# Mutating a minibinder against a LytTR family regulator

The target is a two-component transcriptional regulator of the LytTR family, from Flavobacteriales.

Target sequence: MENQNFYIVEDMGVTRAALVSVLQRAGYQYVGSASAAENAWLEIPQKNVTVVIIDVNLKGAKDGIWLAKKIRESLNCAIVFLTAYGSDAMLEEIHSTDPDGYIMKPFNNPTLISSVKMACRNLQKRNKEKNPVKVIPTIIKSRSGLVKINKADLVYLKSEGNYVHLKTASITHEVRGKLDEVLKMLDYENLYRIHRRYAVNVEKIKAIDRNSILVSINKELPVSKSFNYEELIKRLNLDLK

Starting binder, 79 residues: MSPEERKFRLEDELNMQEEELKALKKMGKDSEALMKERKEAQKILKKLEENGELSEEKLDDVDKKIKKIKKEIEKKDKQ

Predicted starting complex, target first:
């Protein structure tokens, strides 16, 4: 269970208390609740909220859709709607807010818990896609001439013959020289040597196994037997914060 | 809506009411009679399914019991 702090917006007090009890038993941390959208908006920015569960049909001047729009404009937390069986027009308006999940009422406890879990995963995926692209330019002398590259696009380097292959998601550049010489020339702190013939961009690692590293382009790279996993893992934790 | 889909929705309503009635009890509000009514509605619905009797008329009768329980929960919540 990821460390998730949930906030509930629901006008009926017993339903709010029931939702709190179910989610707390599932291991989520309760940080607050409100009966009205405007009151929720006053509190949510003041708390470390990672997921908001919002009843669409709130009483008062502002509804749950209004609240979701305010949250999306200003905060980065997962949004889960609770909605009664409603009209097609209402469902379209809910979808226009691009929520991370929604649940039809009535629901059972496993469905509520799984929907919240999926919404948190969906937010993580969205954040990865919306992260700004780093631009770390340099000019290299490739086999085909001078080329301007963005070092942040590099996935891995592979030494092969008299050339080092600089792999990105779409293009391979060939630079003459030994792997150590090319690493020194690039002088990019995220490139980490993992094998006699390979270096990897630590920000492009998907998984680390006993004898291999899986990168973002679904390529498995070999790791030398003497490779220091402790140093690489320490670096990944600092980079993944 | 098919009788099976309608039965699942009524079951989900009863499950949600169970959690709400537990919350009423923790708040010190009288919930025992409604808990019995919820259990009775659940048993009736289960028997209808087991007997192949998920008719629209019989599902309406269960739905009426569920709506009555819902109204009583709302009243006690406001007290």
């Amino acid at each position: 269970m990821e460390n998730q702090n949930f906030y509930i917006v629901e006008d009926m007090g017993v339903t709010r208390a029931a939702l709190v009890s179910v989610l707390q038993r599932a291991g989520y941390q309760y940080v607050g609740s409100a009966s009205a959208a405007e009151n929720a908006w006053l509190e949510i920015p003041q708390k470390n909220v990672t997921v908001v569960i919002i009843d669409v049909n709130l009483k008062g001047a502002k509804d749950g859709i209004w609240l979701a729009k305010k949250i999306r404009e200003s905060l980065n937390c997962a949004i889960v709607f609770l909605t009664a069986y409603g009209s097609d027009a209402m469902l379209e308006e809910i979808h226009s807010t691009d929520p991370d999940g929604y649940i039809m009422k009535p629901f059972n406890n496993p469905t509520l818990i799984s929907s919240v879990k999926m919404a948190c995963r969906n937010l993580q995926k969205r954040n990865k896609e919306k992260n700004p692209v780093k631009v770390i330019p340099t000019i290299i002398k490739s086999r085909s001439g001078l080329v301007k590259i963005n070092k942040a696009d590099l996935v891995y380097l592979k030494s092969e013959g008299n050339y080092v292959h600089l792999k990105t998601a779409s293009i391979t550049h060939e630079v003459r020289g030994k792997l150590d010489e090319v690493l020194k020339m690039l002088d990019y702190e995220n490139l980490y040597r993992i094998h006699r013939r390979y270096a990897v961009n630590v920000e492009k690692i998907k998984a680390i196994d006993r004898n291999s590293i899986l990168v973002s382009i679904n390529k498995e790279l070999p790791v030398s037997k003497s490779f220091n996993y402790e140093e690489l893992i320490k670096r990944l934790n600092l980079d993944l914060k | 809506m098919s009788p099976e889909e309608r039965k699942f929705r009524l079951e989900d309503e009863l499950n949600m009411q169970e959690e709400e009635l537990k919350a009423l009890k923790k708040m010190g509000k009288d919930s025992e009679a409604l808990m019995k009514e919820r259990k009775e509605a659940q048993k009736i619905l289960k028997k209808l399914e087991e007997n192949g009797e998920l008719s629209e008329e019989k599902l309406d009768d269960v739905d009426k019991k569920i709506k009555k329980i819902k109204k009583e929960i709302e009243k006690k919540d406001k007290q």

Every structure and binding outcome here comes from computation, not measurement.

## Asp12Leu, Glu19Gln, Ala23Glu and Asp77Glu

The starting binder is our baseline. In its first helix, Asp12 touches target Pro106, Ala23 touches Ala17, and Glu19 contacts Val22, hydrogen-bonds to Asn109 and forms a salt bridge with Arg25. In its third helix, Asp77 hydrogen-bonds to the backbone of target Gly13 and Val14. What do these four mutations do to affinity?

Prediction: They lower it sharply.

No reliable binding pose emerges. Lost charge at 19 or added bulk at 23 could contribute, but no single mutation can be blamed.

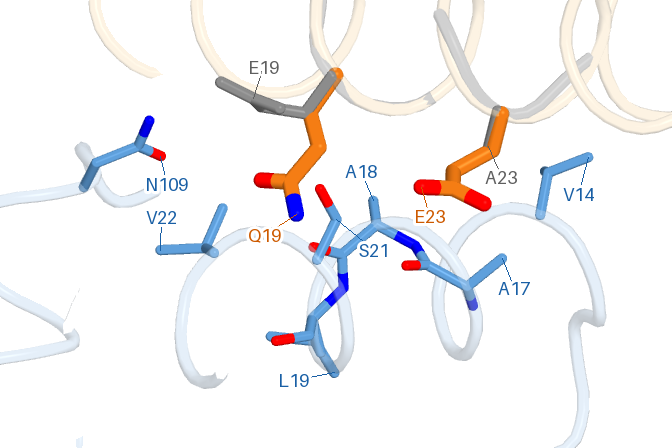
Glu19Gln and Ala23Glu overlaid on the baseline pose near target Ala17, Val22 and Asn109, with old side chains gray, new ones orange and target residues blue. Only one of the repeated predictions is pictured each time, with dashes for its possible hydrogen bonds; the text follows the consensus of the predictions, so the two can differ.

## Arg9Tyr

Binder Arg9, in the first helix, lies against target Tyr85. Is Arg9Tyr worth pursuing for binding?

Prediction: Not on this baseline; it binds worse.

The model cannot place this variant confidently, so the cause is unclear.

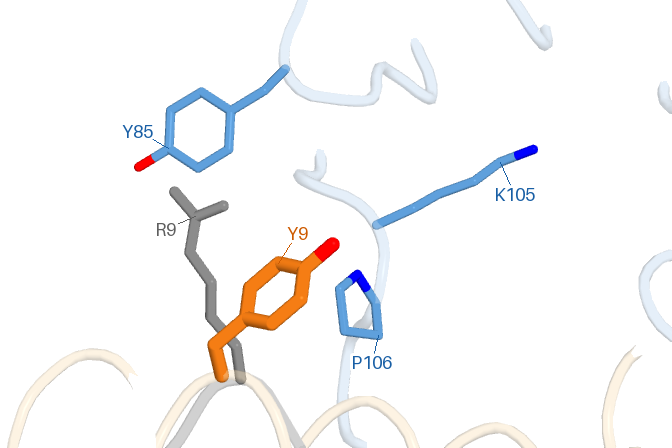
Arg9Tyr with target Tyr85, Lys105 and Pro106.

## Asn15Trp

Binder Asn15, also in the first helix, only grazes target Asn108. Does Asn15Trp strengthen, weaken or preserve binding?

Prediction: It strengthens binding greatly and becomes the baseline.

Trp15 packs against target Val22, Phe107, Asn108 and Asn109. Binder Asp12 gains contact with Asn108, while Glu19 loses its hydrogen bond to Asn109. The broad indole ring probably covers a partly hydrophobic patch that asparagine cannot fill.

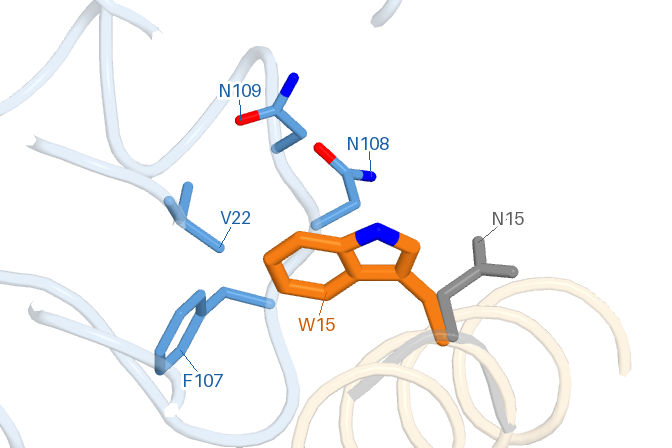
Asn15Trp with target Val22, Phe107, Asn108 and Asn109, the two designs superimposed.

## Pro3Ile, Phe8Gln, Arg9Tyr and Asp12Asn

In this baseline, binder Pro3 has no steady contact, Phe8 rests on target Arg210, and Arg9 skims Lys105, Pro106, Asp209 and Asn211. Asp12 lies along target residues 106 to 108, with a hydrogen bond to Asn108 and a salt bridge to Arg210. With all four mutations, would binding get stronger?

Prediction: Yes, and all four are carried forward.

Ile3 makes no steady contact either, Gln8 brushes Asn108, and Tyr9 settles against Pro106. Asn12 gives up the salt bridge, keeps the Asn108 bond and adds one to the Pro106 backbone, plausibly because its amide can donate to a carbonyl. Credit cannot be divided among the four, and Arg9Tyr's earlier result suggests that its effect depends on context.

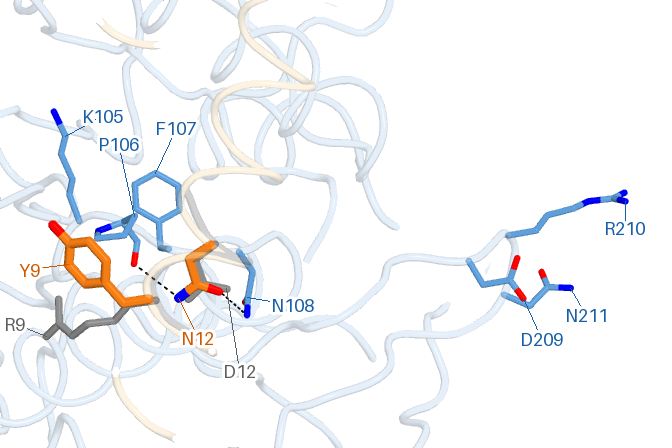
Asp12Asn and Arg9Tyr with target Pro106, Phe107, Asn108 and Arg210.

## Ala23Trp

Binder Ala23 sets its methyl group against Ala17 on a target helix. Does binding get worse or better with Ala23Trp?

Prediction: Much worse, most likely.

No dependable pose is found. The helices probably approach too closely here to admit an indole ring.

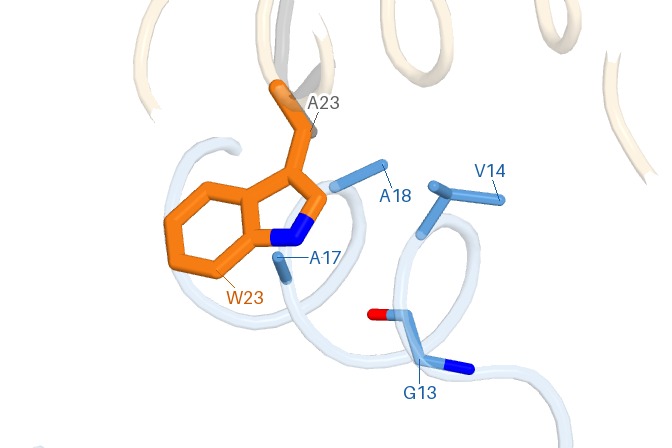
Ala23Trp overlaid on the baseline pose, with target Val14, Ala17 and Ala18.

## Ala23Phe

Take the same alanine, facing target Ala17. What does Ala23Phe do to affinity?

Prediction: It lowers it substantially.

Phe23 touches Val14 as well as Ala17, and binder Asn12 gains contact with Asn108. However, binder Glu19 loses its packing against Val22, and Glu20 its packing against Thr15. The ring seems to wedge its neighbors away from the target.

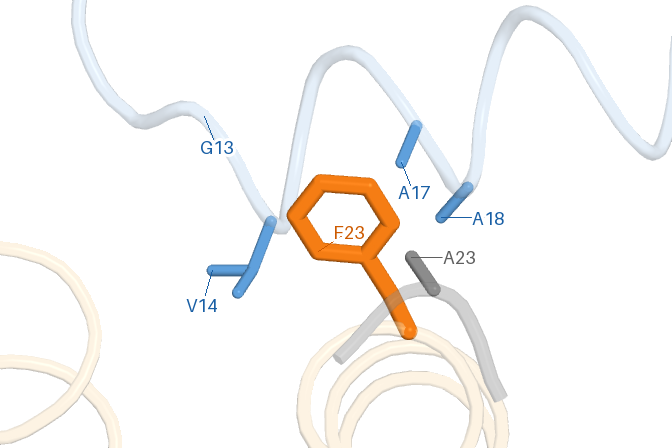
Ala23Phe with target Val14, Ala17 and Ala18.

## Met27Arg

One helical turn further along, binder Met27 leans on target Val14. Is Met27Arg worth pursuing for binding?

Prediction: No, it binds worse.

Arg27 makes only glancing contact with Gly13 and Val14. A charged side chain is presumably a poorer cover for the nonpolar valine.

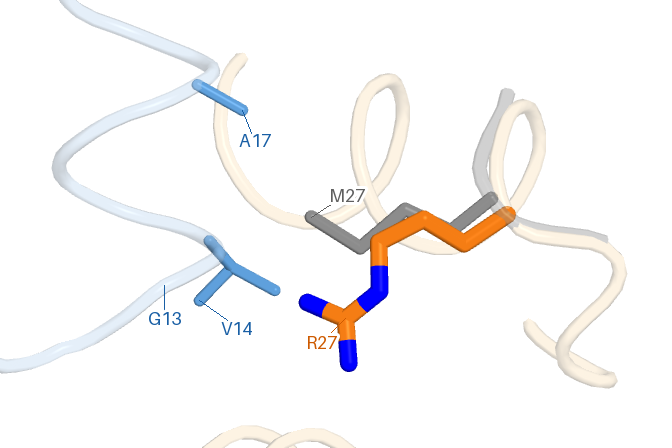
Met27Arg with target Gly13, Val14 and Ala17.

## Tyr9Phe

Binder Tyr9 rests its ring on target Pro106. Does Tyr9Phe strengthen, weaken or preserve binding?

Prediction: It preserves binding, and the baseline keeps Tyr9.

Phe9 makes the same contact, suggesting that the hydroxyl adds little.

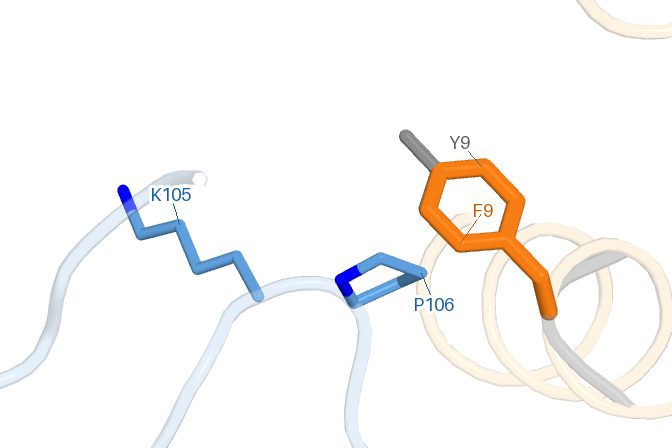
Tyr9Phe with target Lys105 and Pro106.

## Glu13Pro, Ala23Tyr, Met27Gln and Asp77Asn

Binder Glu13 touches target Pro106, Ala23 touches Ala17, and Met27 touches Val14, while Asp77 bonds to the backbone of Gly13 and Val14. With these four mutations, would binding get stronger?

Prediction: No, it would weaken greatly.

The variant has no trustworthy pose. Proline can disrupt a helix, tyrosine puts another large ring at 23, and asparagine removes a charge suited to backbone NH groups. Their separate effects remain unknown.

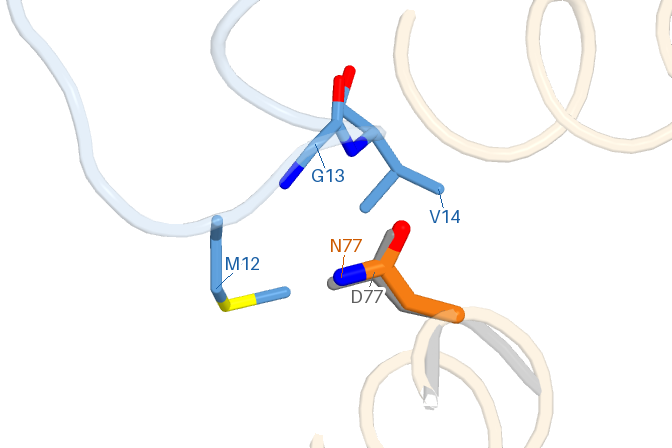
Asp77Asn overlaid on the baseline pose, with target Met12, Gly13 and Val14.

## Ala23Ile

Return to binder Ala23, opposite target Ala17. Does binding get worse or better with Ala23Ile?

Prediction: Worse, most likely, though less so than with the aromatic rings.

Ile23 reaches Val14, Ala17 and Ala18. Even so, its branched side chain probably takes up more room than this spot offers.

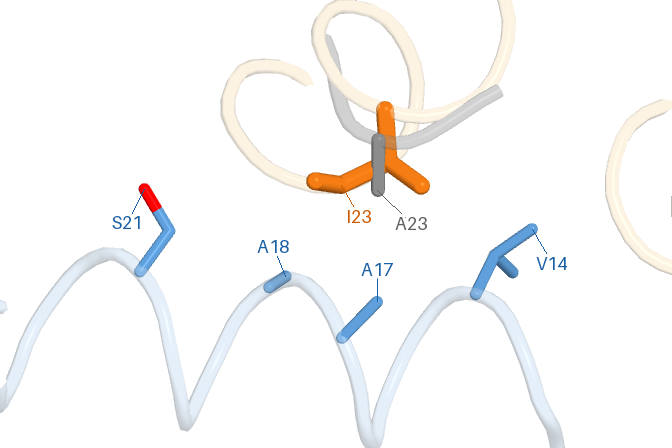
Ala23Ile with target Val14, Ala17, Ala18 and Ser21.

## Glu20Asp

Binder Glu20 lies against target Val14 and Thr15 and hydrogen-bonds to the threonine. What does Glu20Asp do to affinity?

Prediction: It lowers it steeply.

No convincing pose results. Aspartate keeps the charge but is one methylene shorter, so it may fail to reach Thr15.

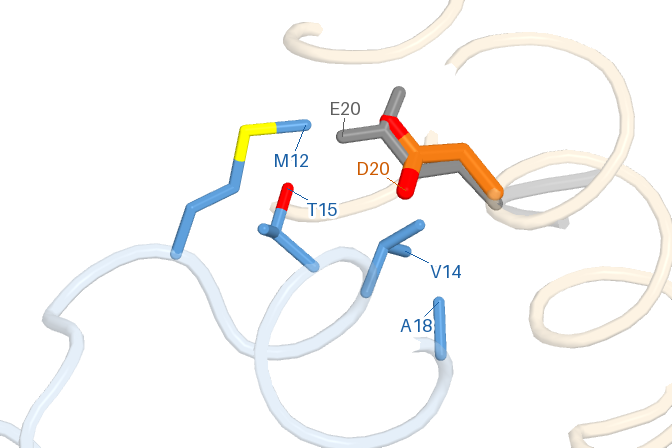
Glu20Asp with target Met12, Val14, Thr15 and Ala18.

## Met16Gln

Binder Met16 nestles against Pro106 and Phe107 in a target loop. Is Met16Gln worth pursuing for binding?

Prediction: No, binding is weaker.

Gln16 still touches Phe107 and hydrogen-bonds to its backbone, but leaves Pro106. Binder Asn12 trades packing on Phe107 for Asn108, and Glu19 picks up Ala18. The new bond apparently cannot repay the loss of methionine's hydrophobic surface.

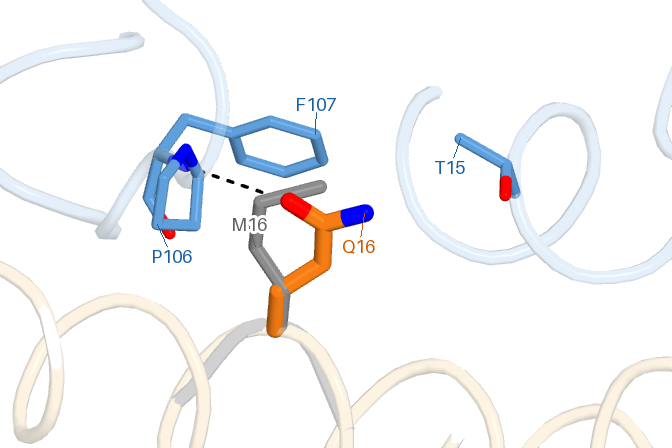
Met16Gln with target Thr15, Pro106 and Phe107, the two designs superimposed.

## Leu24Gln

Binder Leu24, in the first helix, sits against target Val14. Does Leu24Gln strengthen, weaken or preserve binding?

Prediction: It weakens binding.

Gln24 still touches Val14, so the contacts alone do not explain the drop. A polar amide is probably a poorer partner for valine than leucine is.

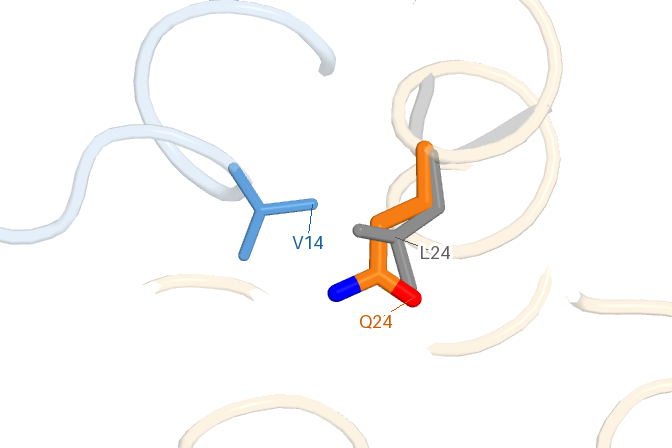
Leu24Gln with target Val14, the two designs superimposed.

## Glu13Gln

Binder Glu13 flanks target Pro106. With Glu13Gln, would binding get stronger?

Prediction: No, it would stay about the same, so Glu13 remains.

Gln13 keeps the proline contact, which appears not to need a charge.

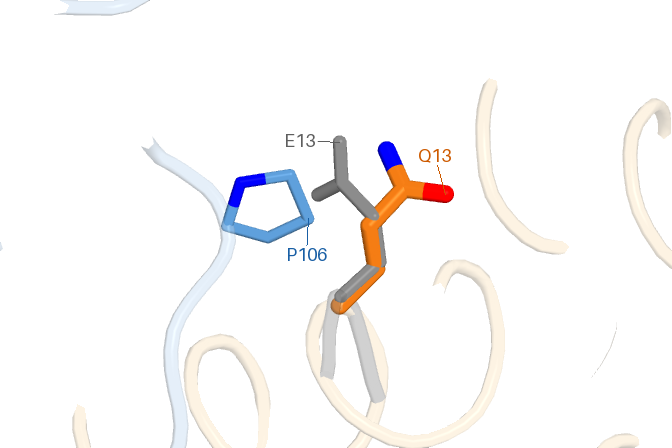
Glu13Gln with target Pro106.

## Glu13Asp

Now shorten that same glutamate beside target Pro106. Does binding get worse or better with Glu13Asp?

Prediction: Most likely neither, and the baseline stands.

Asp13 still touches Pro106, although binder Met16 no longer does. Position 13 seems tolerant of modest changes in length as well as charge.

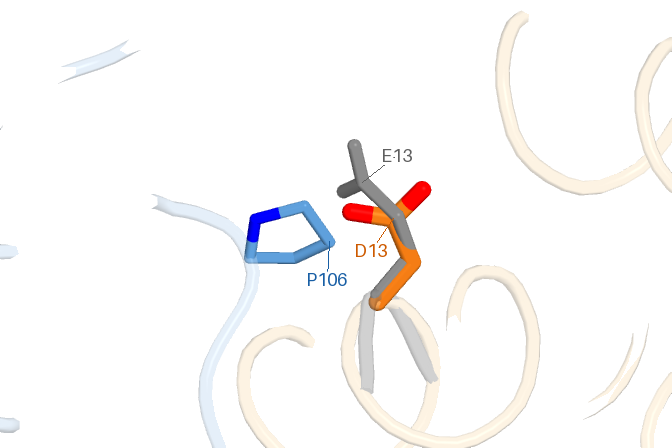
Glu13Asp with target Pro106.

## Glu20Gln

Binder Glu20 contacts target Val14 and Thr15, hydrogen-bonding to the latter. What does Glu20Gln do to affinity?

Prediction: It raises it, making this the new baseline.

Gln20 keeps the Val14 contact and the hydrogen bond, though it no longer packs against Thr15. Binder Asp77 gains contact with target Met12, while Met16 loses Pro106. Glutamine has the reach that aspartate lacks, and a neutral amide probably costs less to bury beside valine than a carboxylate.

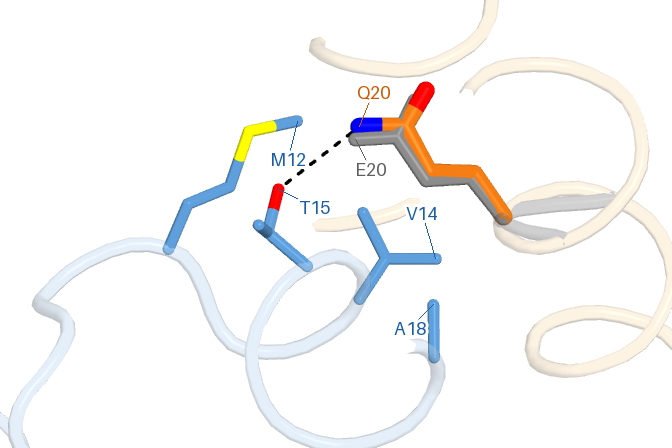
Glu20Gln with target Met12, Val14 and Thr15, the two designs superimposed.

## Ala23Met

Binder Ala23 still faces target Ala17. Is the flexible, unbranched side chain of Ala23Met worth pursuing for binding?

Prediction: No, it binds far worse.

Met23 extends across Ala17, Ala18 and Ser21. As with the other replacements here, its size probably keeps the helices from sitting close together.

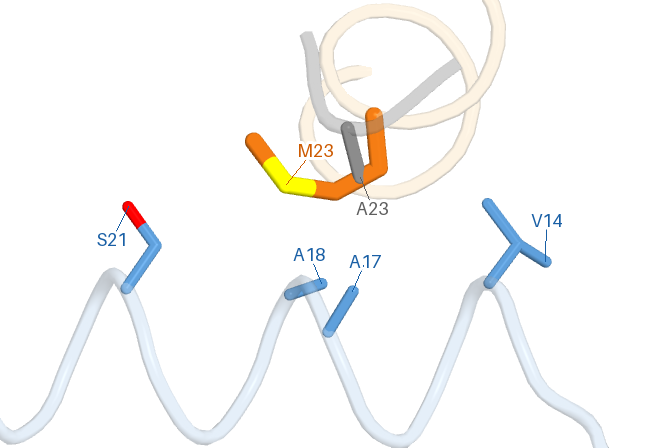
Ala23Met with target Val14, Ala17, Ala18 and Ser21.

## Ser2Thr

Binder Ser2, in the N-terminal loop, has no steady contact with the target. Does Ser2Thr strengthen, weaken or preserve binding?

Prediction: It preserves binding, and Ser2 stays.

Thr2 makes no lasting contact either, so its extra methyl presumably has nothing to act on.

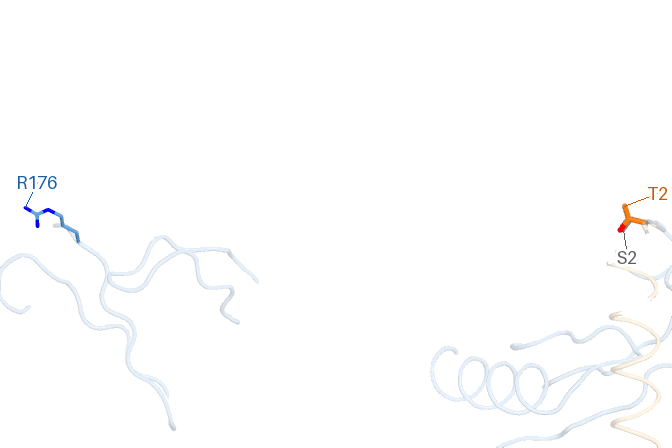
Ser2Thr with target Arg176.

## The resulting design

The best design overall carries Pro3Ile, Phe8Gln, Arg9Tyr, Asp12Asn, Asn15Trp and Glu20Gln. It has a confidently modelled interface and is predicted to bind far better than the starting binder.

Final binder: MSIEERKQYLENELWMQEEQLKALKKMGKDSEALMKERKEAQKILKKLEENGELSEEKLDDVDKKIKKIKKEIEKKDKQ

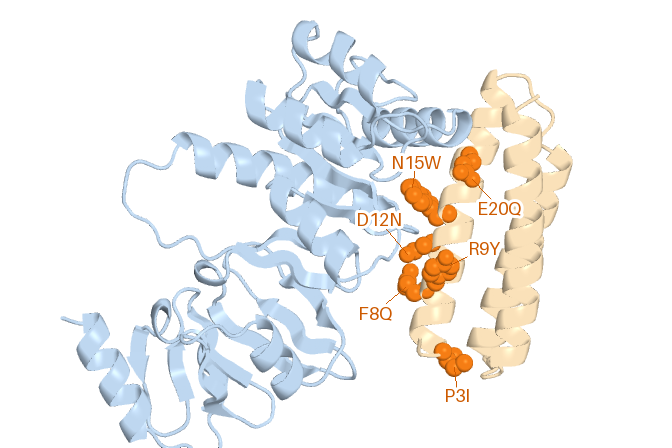
The whole final complex, with the target pale blue, the binder pale orange and side chains that differ from the start as orange spheres.

## What this target wants from a binder

Along the target's Pro106 to Asn108 loop, the predictions favor tryptophan at binder position 15, spanning Phe107 and the nearby Val22, and hydrophobic methionine at 16. Tyrosine or phenylalanine serves at 9, and glutamate, glutamine or aspartate at 13. Asn12 hydrogen-bonds to the loop, though its benefit is never isolated.

Along the target helix bearing Val14, they favor glutamine at 20 to reach Thr15, little alanine at 23 opposite Ala17, and nonpolar residues at 24 and 27, although Met27 is not among the final model's contacts. Binder Glu19 pairs with target Arg25, Glu74 touches Met12, and Asp77 bonds to the backbone of Gly13 and Val14. None of these three is tested alone, so keeping them is the cautious choice.

The predictions argue against bulk at 23, a shortened side chain at 20, glutamine at 16 or 24, and arginine at 27. Extra contacts alone do not promise better predicted binding: the side chain has to suit the space and the chemistry it meets.